# Side-chain replacements in a minibinder against an EthD domain protein

The target is an EthD domain-containing protein from Paenibacillus.

Target sequence: MLVLTFHYKQGIPFDEAYYLNTHVALLSQKTVLEMGAAKYEVKKVLSSADGTTPRYSFIFSLYFETKEALEAFISDPRVQELKDDVANYYSGEQDIYIEEVVACSRDLLAKS

Starting binder sequence: SRAALEARMAELEARGAAIRDRVDDEPRWLPFVRGVGRAHRMINAGDDPGETRAYLQELFDLLEQIRRDSQ

Here is the predicted structure of the unmutated complex.
């Protein structure tokens, strides 16, 4: 299982209502599944566990069953359509990572 | 008022979300979403409320056309 994650930095203006109600609801959630993602998650960072200001405010995660699915997603011309909308809700640069799930509880992932 | 425009935009977004899953291969969809983005910027910039309201109505009309055509 491979993961493509997008992190939005805390302290940079972020229009949460637009992000959730327009970007996610009207554009990205259906489009990313059509582009081959097996699952998406939108996560709001509530706090840092140590009480300090979190580095990020929101995290968007895309899950892919194979490396080939991830590569096809990244090469899809609709990526540009999604990236073009970011300026409507976020004025910074996203921190983007490619991750591999190397261990997990099978019940936790199956139930999400 | 700004609050009324925001409420109308929230309604537009909710109606769009309600049909999103059954809208496939629709070339007007991305222009519609881009239009919602423009309306959002018009409200935030404090553009003329009458122009903003008229533009929101155009988006409602476009969404209704897409809804009808996607049945």
């Amino acid at each position: 299982m491979l993961v493509l994650t997008f992190h939005y930095k805390q302290g940079i203006p972020f229009d949460e209502a637009y992000y959730l109600n327009t970007h996610v609801a009207l554009l990205s959630q259906k489009t990313v599944l059509e582009m081959g993602a097996a699952k998406y998650e939108v996560k709001k960072v509530l706090s840092s566990a140590d009480g300090t200001t979190p580095r990020y405010s929101f995290i968007f995660s895309l899950y892919f069953e194979t490396k080939e699915a991830l590569e096809a997603f990244i090469s899809d011309p609709r990526v540009q359509e999604l990236k073009d909308d970011v300026a409507n809700y976020y004025s910074g640069e996203q921190d983007i990572y490619i991750e591999e799930v190397v261990a997990c509880s099978r019940d936790l992932l199956a139930k999400s | 008022s700004r609050a009324a425009l925001e409420a109308r935009m929230a309604e537009l977004e909710a109606r769009g979300a309600a049909i999103r899953d059954r809208v496939d291969d629709e070339p007007r969809w991305l222009p519609f979403v881009r239009g919602v983005g423009r309306a959002h910027r018009m409200i935030n910039a404090g553009d003329d409320p009458g122009e903003t309201r008229a533009y929101l109505q155009e988006l409602f009309d476009l969404l209704e056309q897409i809804r009808r055509d996607s049945q």

Every structure and every judgement about binding here comes from computation, not from experiment.

Design 1. Replacing R with W at position 20, in the binder's first helix, makes it much less likely to bind, by the model. The arginine hydrogen-bonds to target T31 and the backbone of L26. Tryptophan lies against target Q29, K30 and L33 but makes neither bond, and binder D24 loses its salt bridge to K30. Added bulk seems a poor exchange for these polar links, and the starting design remains the incumbent.

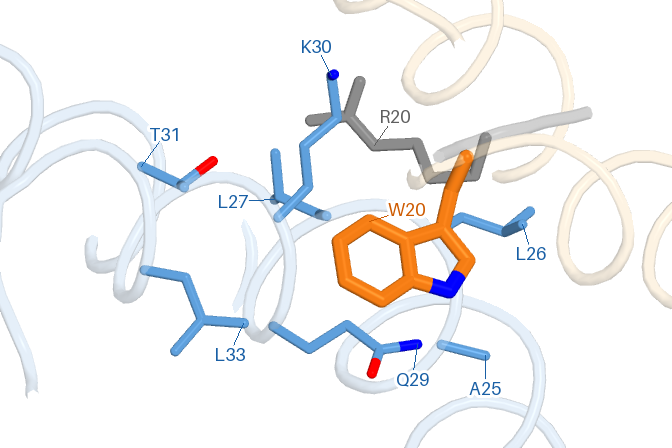
R to W at position 20, with the old side chain gray, the new one orange and target residues, including L26, K30 and T31, blue. The close-ups each come from a single predicted structure, whose polar contacts are dashed; the text follows the consensus of the predictions, so the two can differ.

Design 2. With R to K at position 34, in the second helix, the design is more likely to bind, by the model. Arginine pairs with target D84 and D85 and bonds to the backbone of E81, whereas lysine forms a salt bridge with E81 itself. Binder H40 also gains a hydrogen bond to the backbone of target N88. Either change could contribute, and K34 is carried forward.

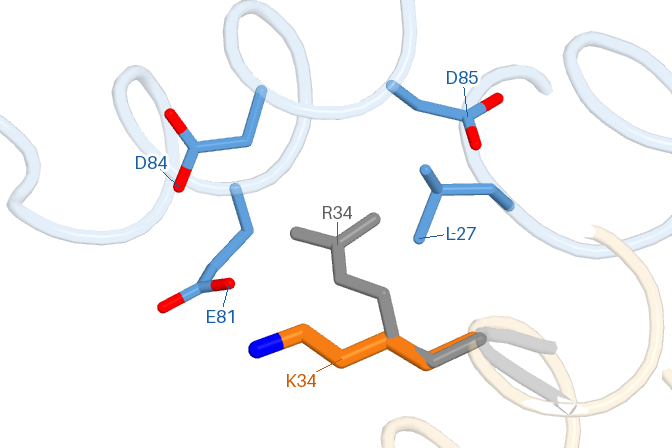
R to K at position 34, beside target E81, D84 and D85.

Design 3. G to F at position 16, in the first helix, leaves the model rating binding far less likely. Glycine only grazes target L26, while the new ring rests on it. Binder R20, however, loses its packing against L26 and its hydrogen bond to target T31, suggesting that the ring competes for space with a useful neighbour. The incumbent stays.

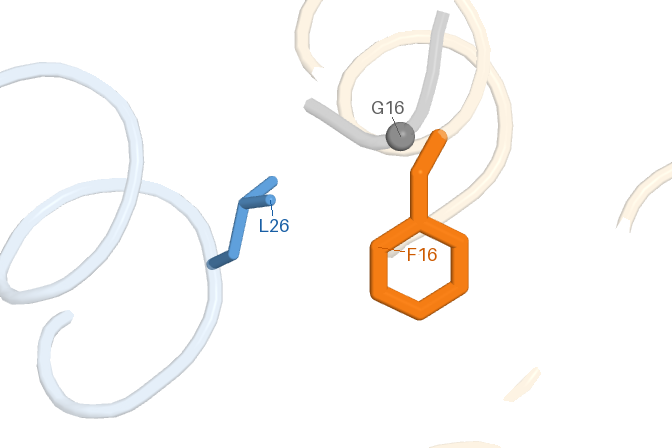
G to F at position 16, next to target L26.

Design 4. This design combines M to V at position 9 with R to K at position 22, both in the first helix, and is predicted to be much less likely to bind. Methionine brushes target T22, valine has no lasting contact, and neither residue at binder position 22 engages the target. Binder H40 loses its hydrogen bonds to target D15 and N88, so the harm may be indirect. It cannot be assigned to either replacement, and both are dropped.

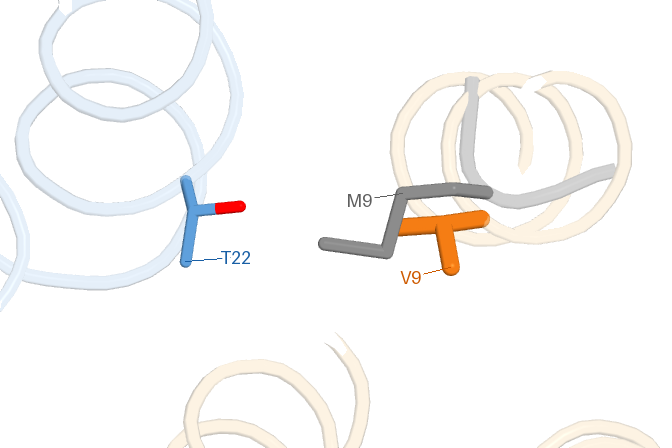
M to V at position 9, with target T22.

Design 5. Changing R to L at position 20 makes binding far less likely in the model. Leucine sits against target Q29 and K30, but its hydrocarbon side chain cannot donate arginine's hydrogen bonds to target L26 and T31. The backbone hydrogen bond linking binder D21 to target K30 also goes. As with tryptophan, packing alone appears insufficient, and R20 stays.

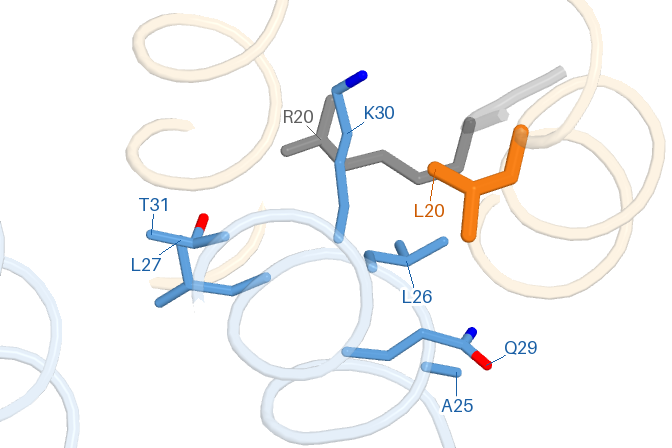
R to L at position 20, among target L26, Q29, K30 and T31.

Design 6. L to F at position 30, in the second helix, gives a design that the model finds more likely to bind. Leucine packs only against target E81, while phenylalanine also reaches L27 and R78. The broad ring plausibly suits a surface made from a leucine and the carbon stems of charged side chains. The new incumbent carries F30 and K34.

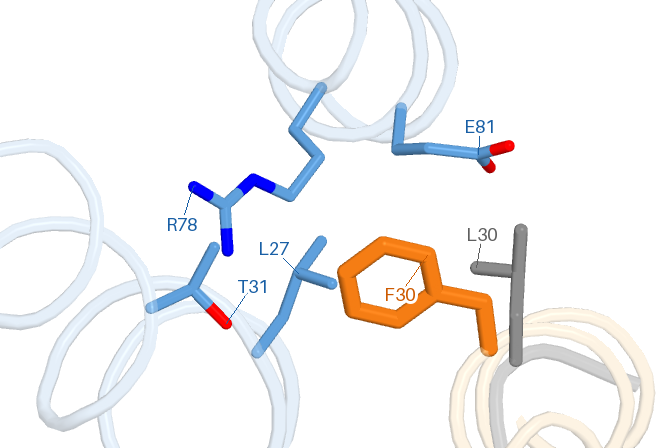
L to F at position 30, with target L27, T31, R78 and E81.

Design 7. After R to K at position 41, in the second helix, the design is much less likely to bind, by the model. Arginine hydrogen-bonds to target N88, which the shorter lysine hardly reaches. Binder M9, E13 and R20 also lose packing against target Y18, N21 and L26, respectively. Since the charge is unchanged, reach and bonding geometry probably matter here. R41 is kept.

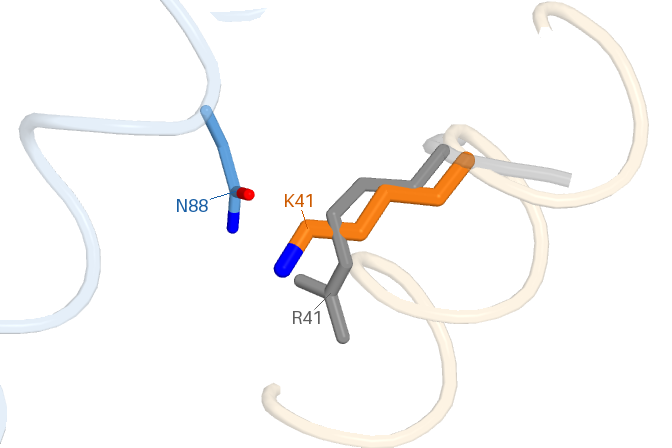
R to K at position 41, near target N88.

Design 8. Pairing D to A at position 21, in the first helix, with V to R at position 33, in the second, makes predicted binding far less likely. In the incumbent, D21 has a backbone hydrogen bond with target K30, and V33 nestles against target L26 and L27. The variant cannot be placed reliably, so its contacts are unknown. A long, charged side chain facing two leucines is a plausible cause, but the replacements are not tested separately. Neither is kept.

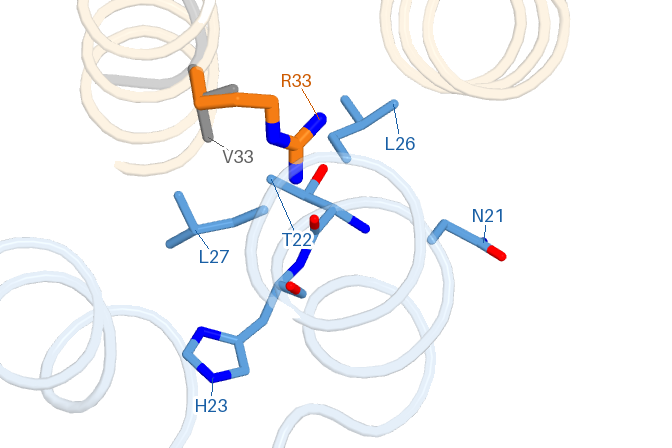
V to R at position 33, with the variant laid onto the earlier design's pose near target L26 and L27.

Design 9. E to M at position 13, in the first helix, comes with D to E at position 24, in the loop, and the model judges binding much less likely. Methionine keeps the contact with target N21 but loses glutamate's hydrogen bond to T22. Binder E24, like the aspartate before it, pairs with target K30 and lies near the like-charged E34. The lost bond is the visible difference, though either replacement could be responsible. The incumbent stands.

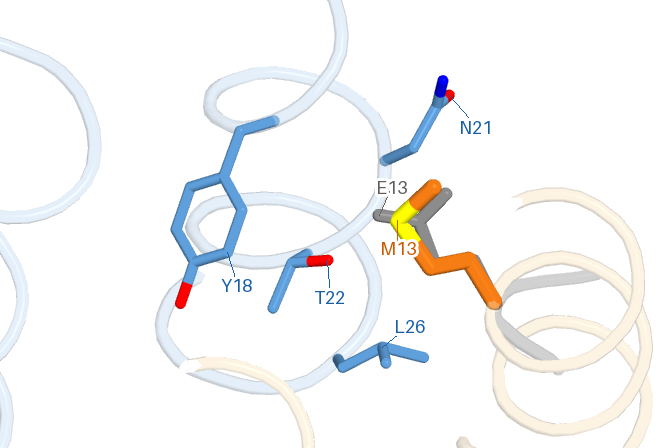
E to M at position 13, beside target Y18, N21, T22 and L26.

Design 10. With E to V at position 13 and G to T at position 37, the design is far less likely to bind, by the model. Valine touches target N21 but cannot hydrogen-bond to T22. In the second helix, threonine packs against and bonds to target Y18, which glycine only skims. Meanwhile binder M9 loses its packing on Y18, R20 loses its packing on target L26, and binder V36 shifts from target T22 to L26. The new contacts apparently fail to offset the losses, and both replacements are discarded.

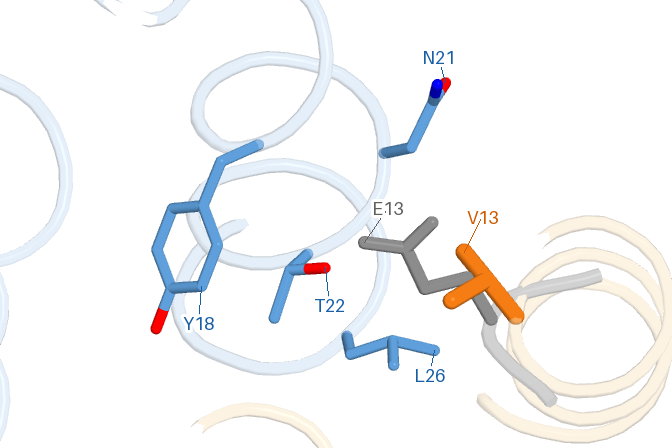
E to V at position 13, with target Y18, N21, T22 and L26.

Design 11. The model rates K to Y at position 34 as much less likely to bind. Tyrosine lies against target E81 and bonds to its backbone, but gives up lysine's salt bridge. Binder F30 also loses contact with target R78. This acidic patch seems to prefer a positive partner, so the incumbent is unchanged.

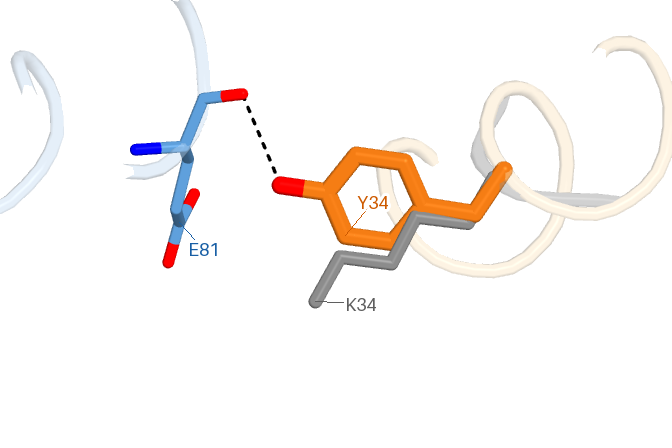
K to Y at position 34, next to target E81.

Design 12. Replacing D with Y at position 24 makes the design far less likely to bind, according to the model. Tyrosine removes a close approach of negative charges, hydrogen-bonds to target E34 and packs against both it and K30. Yet the salt bridge to K30 disappears, along with the hydrogen bonds from binder R20 to target L26 and from binder D21 to K30. That network appears worth more than relief of the repulsion, and D24 stays.

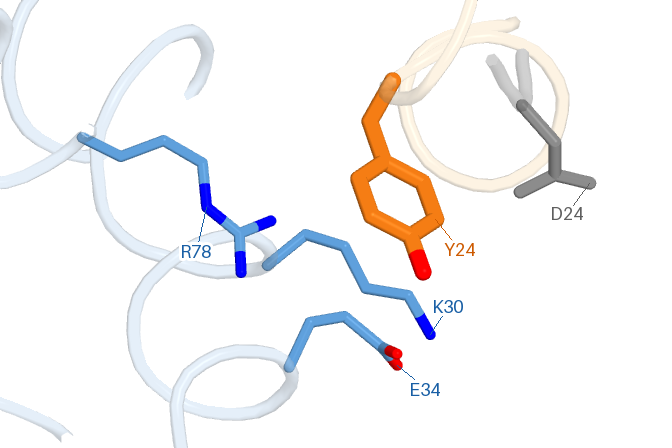
D to Y at position 24, with the old binder laid onto the new pose near target K30, E34 and R78.

Design 13. D to L at position 21 together with K to R at position 34 leaves the design about as likely to bind, by the model. Leucine preserves the backbone hydrogen bond with target K30, and arginine preserves the salt bridge with target E81. Binder R20 gains a salt bridge to target E34 but stops packing on L26, which binder V36 now touches. These changes may balance out, and the incumbent is retained.

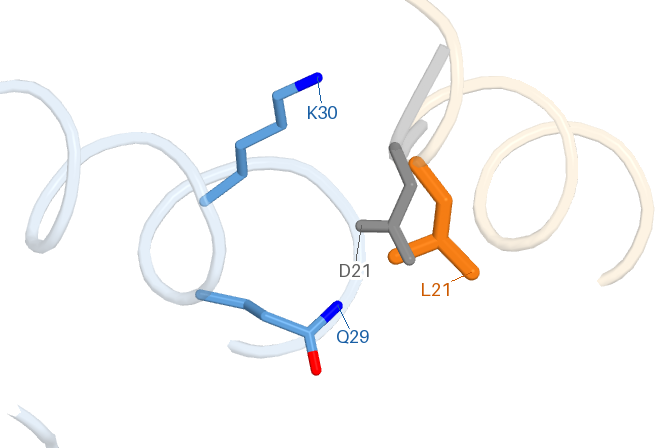
D to L at position 21, beside target Q29 and K30.

Design 14. With D to Q at position 21, predicted binding is about as likely as before. Glutamine makes only glancing contact with target Q29 and K30, and the backbone hydrogen bond with K30 is lost. That bond therefore seems dispensable on its own. The replacement is not carried forward.

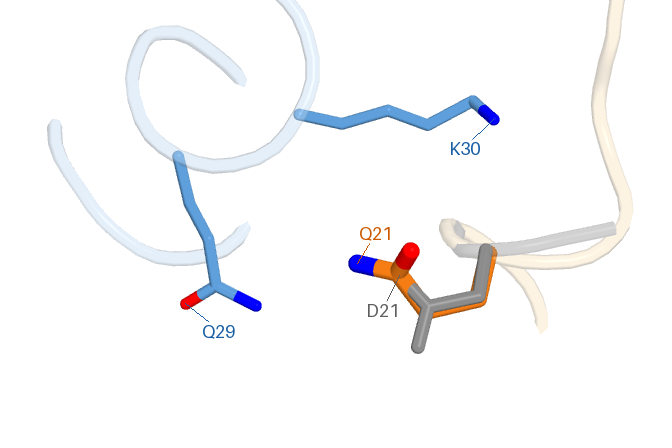
D to Q at position 21, near target Q29 and K30.

Design 15. V to N at position 36, in the second helix, makes binding much less likely, by the model. Valine rests against target T22, while the asparagine variant yields no trustworthy arrangement of the complex. Asparagine is polar and a poor helix former, either of which might matter, but there are no reliable contacts to confirm this. V36 remains.

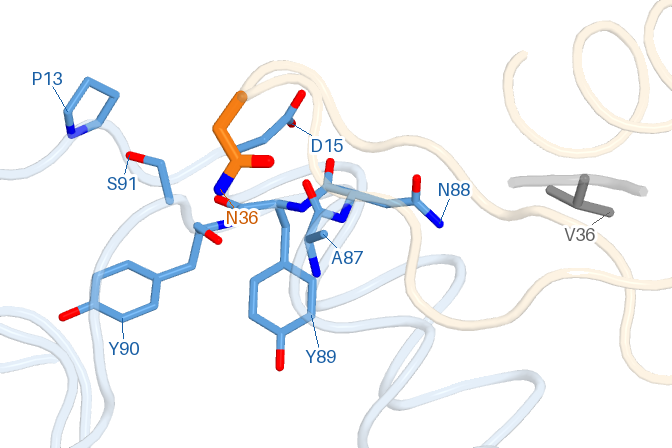
V to N at position 36, with the variant laid onto the earlier design's pose and target residues including D15, N88 and Y89 drawn.

Design 16. Changing F to R at position 30 produces a design that the model considers far less likely to bind. Phenylalanine spans target L27, R78 and E81, but with arginine the binder's placement is uncertain. Losing the ring and bringing a positive charge near R78 could both be costly. The incumbent keeps F30.

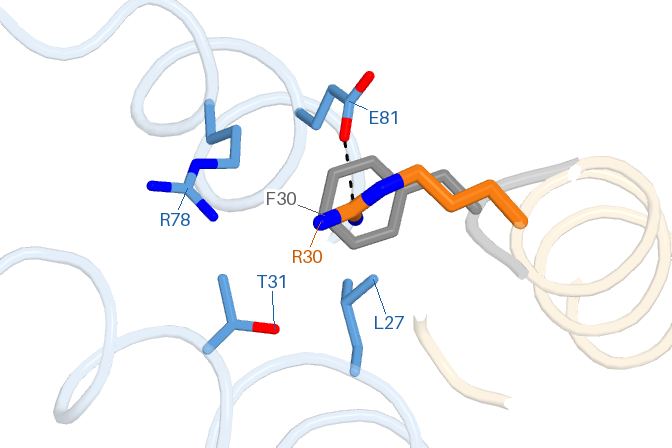
F to R at position 30, with target L27, T31, R78 and E81.

Design 17. G to V at position 37 is much less likely to bind, by the model. Glycine lightly touches target Y18 and N88, and valine adds only faint contacts with T22 and D85. Despite some new contacts along the first helix, binder M9 loses target Y18, and binder R20 loses both its packing and its hydrogen bond at target L26. Similar packing losses accompany threonine in design 10, suggesting that a branched side chain here nudges the binder out of position. G37 stays.

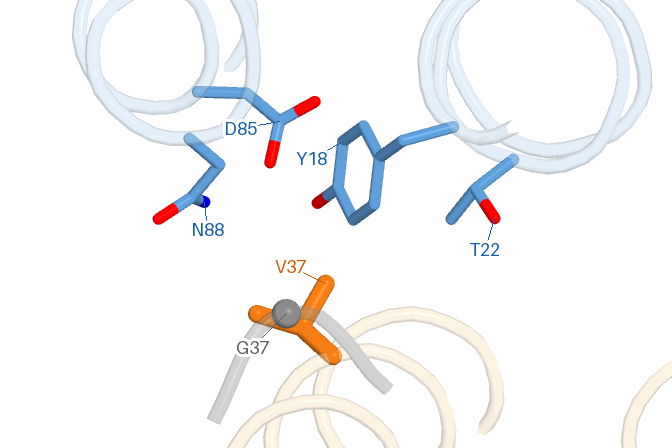
G to V at position 37, among target Y18, T22, D85 and N88.

Design 18. For R to M at position 20, the model finds binding far less likely. The flexible methionine lies along target A25, L26, Q29 and K30 but lacks the hydrogen bonds to L26 and T31. Binder D21 and D24 also lose their polar links to K30. Like tryptophan and leucine, it points to the value of arginine's charged, hydrogen-bonding tip, and the incumbent holds.

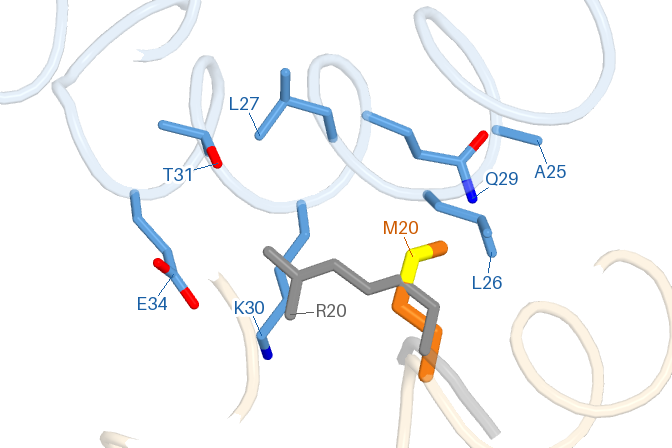
R to M at position 20, beside target A25, L26, Q29, K30 and T31.

Design 19. Combining P to A at position 31 with K to R at position 34, both in the second helix, makes the design more likely to bind, by the model. Neither proline nor alanine holds a contact with the target. Arginine keeps the salt bridge with target E81 and adds packing against it. Binder E26 now packs and forms a salt bridge with target R78, and takes the place of binder D24 near the like-charged target E34. Removing proline may let the helix settle differently, but alanine is never tested alone, so the credit belongs to the pair. Both are kept.

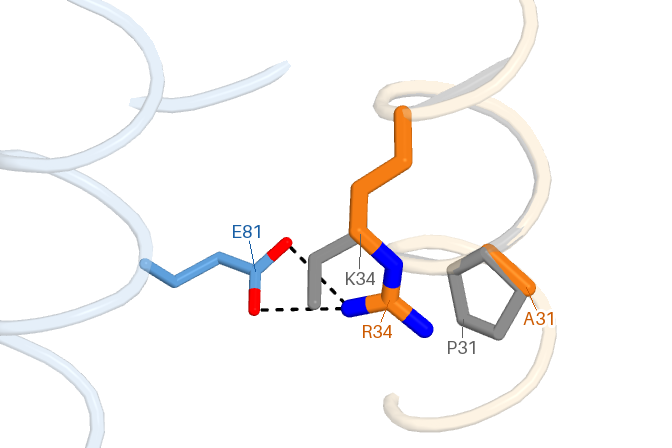
K to R at position 34 and P to A at position 31, with target E81.

Design 19 is the best overall. By the model it is far more likely to bind than the starting design, and its interface is predicted with confidence. Because position 34 has returned to arginine, the net replacements are L to F at position 30 and P to A at position 31.

Final binder sequence: SRAALEARMAELEARGAAIRDRVDDEPRWFAFVRGVGRAHRMINAGDDPGETRAYLQELFDLLEQIRRDSQ

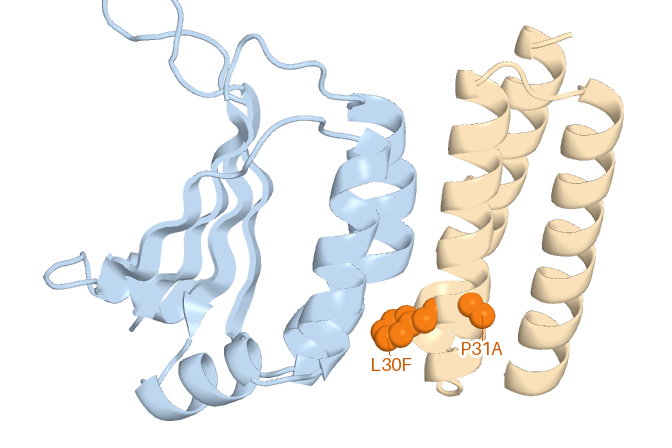
The whole final complex, with the target pale blue, the binder pale orange and the side chains that differ from the start as orange spheres.

Against this target, the predictions favor a nonpolar centre bordered by specific polar contacts. Binder W29, F30 and V33 cover target L26 and L27, with binder V36 against target T22. At position 30, phenylalanine does better than leucine and far better than arginine. Designs with a charged residue at 33 or a polar one at 36 fare badly, although the former also carries a second replacement.

Around that centre, the predictions favor arginine at 20 for hydrogen bonds to target L26 and T31, aspartate at 24 for target K30, and arginine at 41 for target N88. Binder H40 bonds to target D15 and N88, and glutamate at 13 seems useful for reaching target T22, though it is only replaced in paired designs. Position 34 calls for a positive side chain, lysine or arginine, that pairs with target E81. Alanine at 31 is favored in company with R34, while position 21 tolerates some variety.

The predictions argue against filling the glycine sites at 16 and 37 with bulky or branched side chains, and against trading hydrogen bonds or salt bridges at 20, 24 and 34 for extra packing.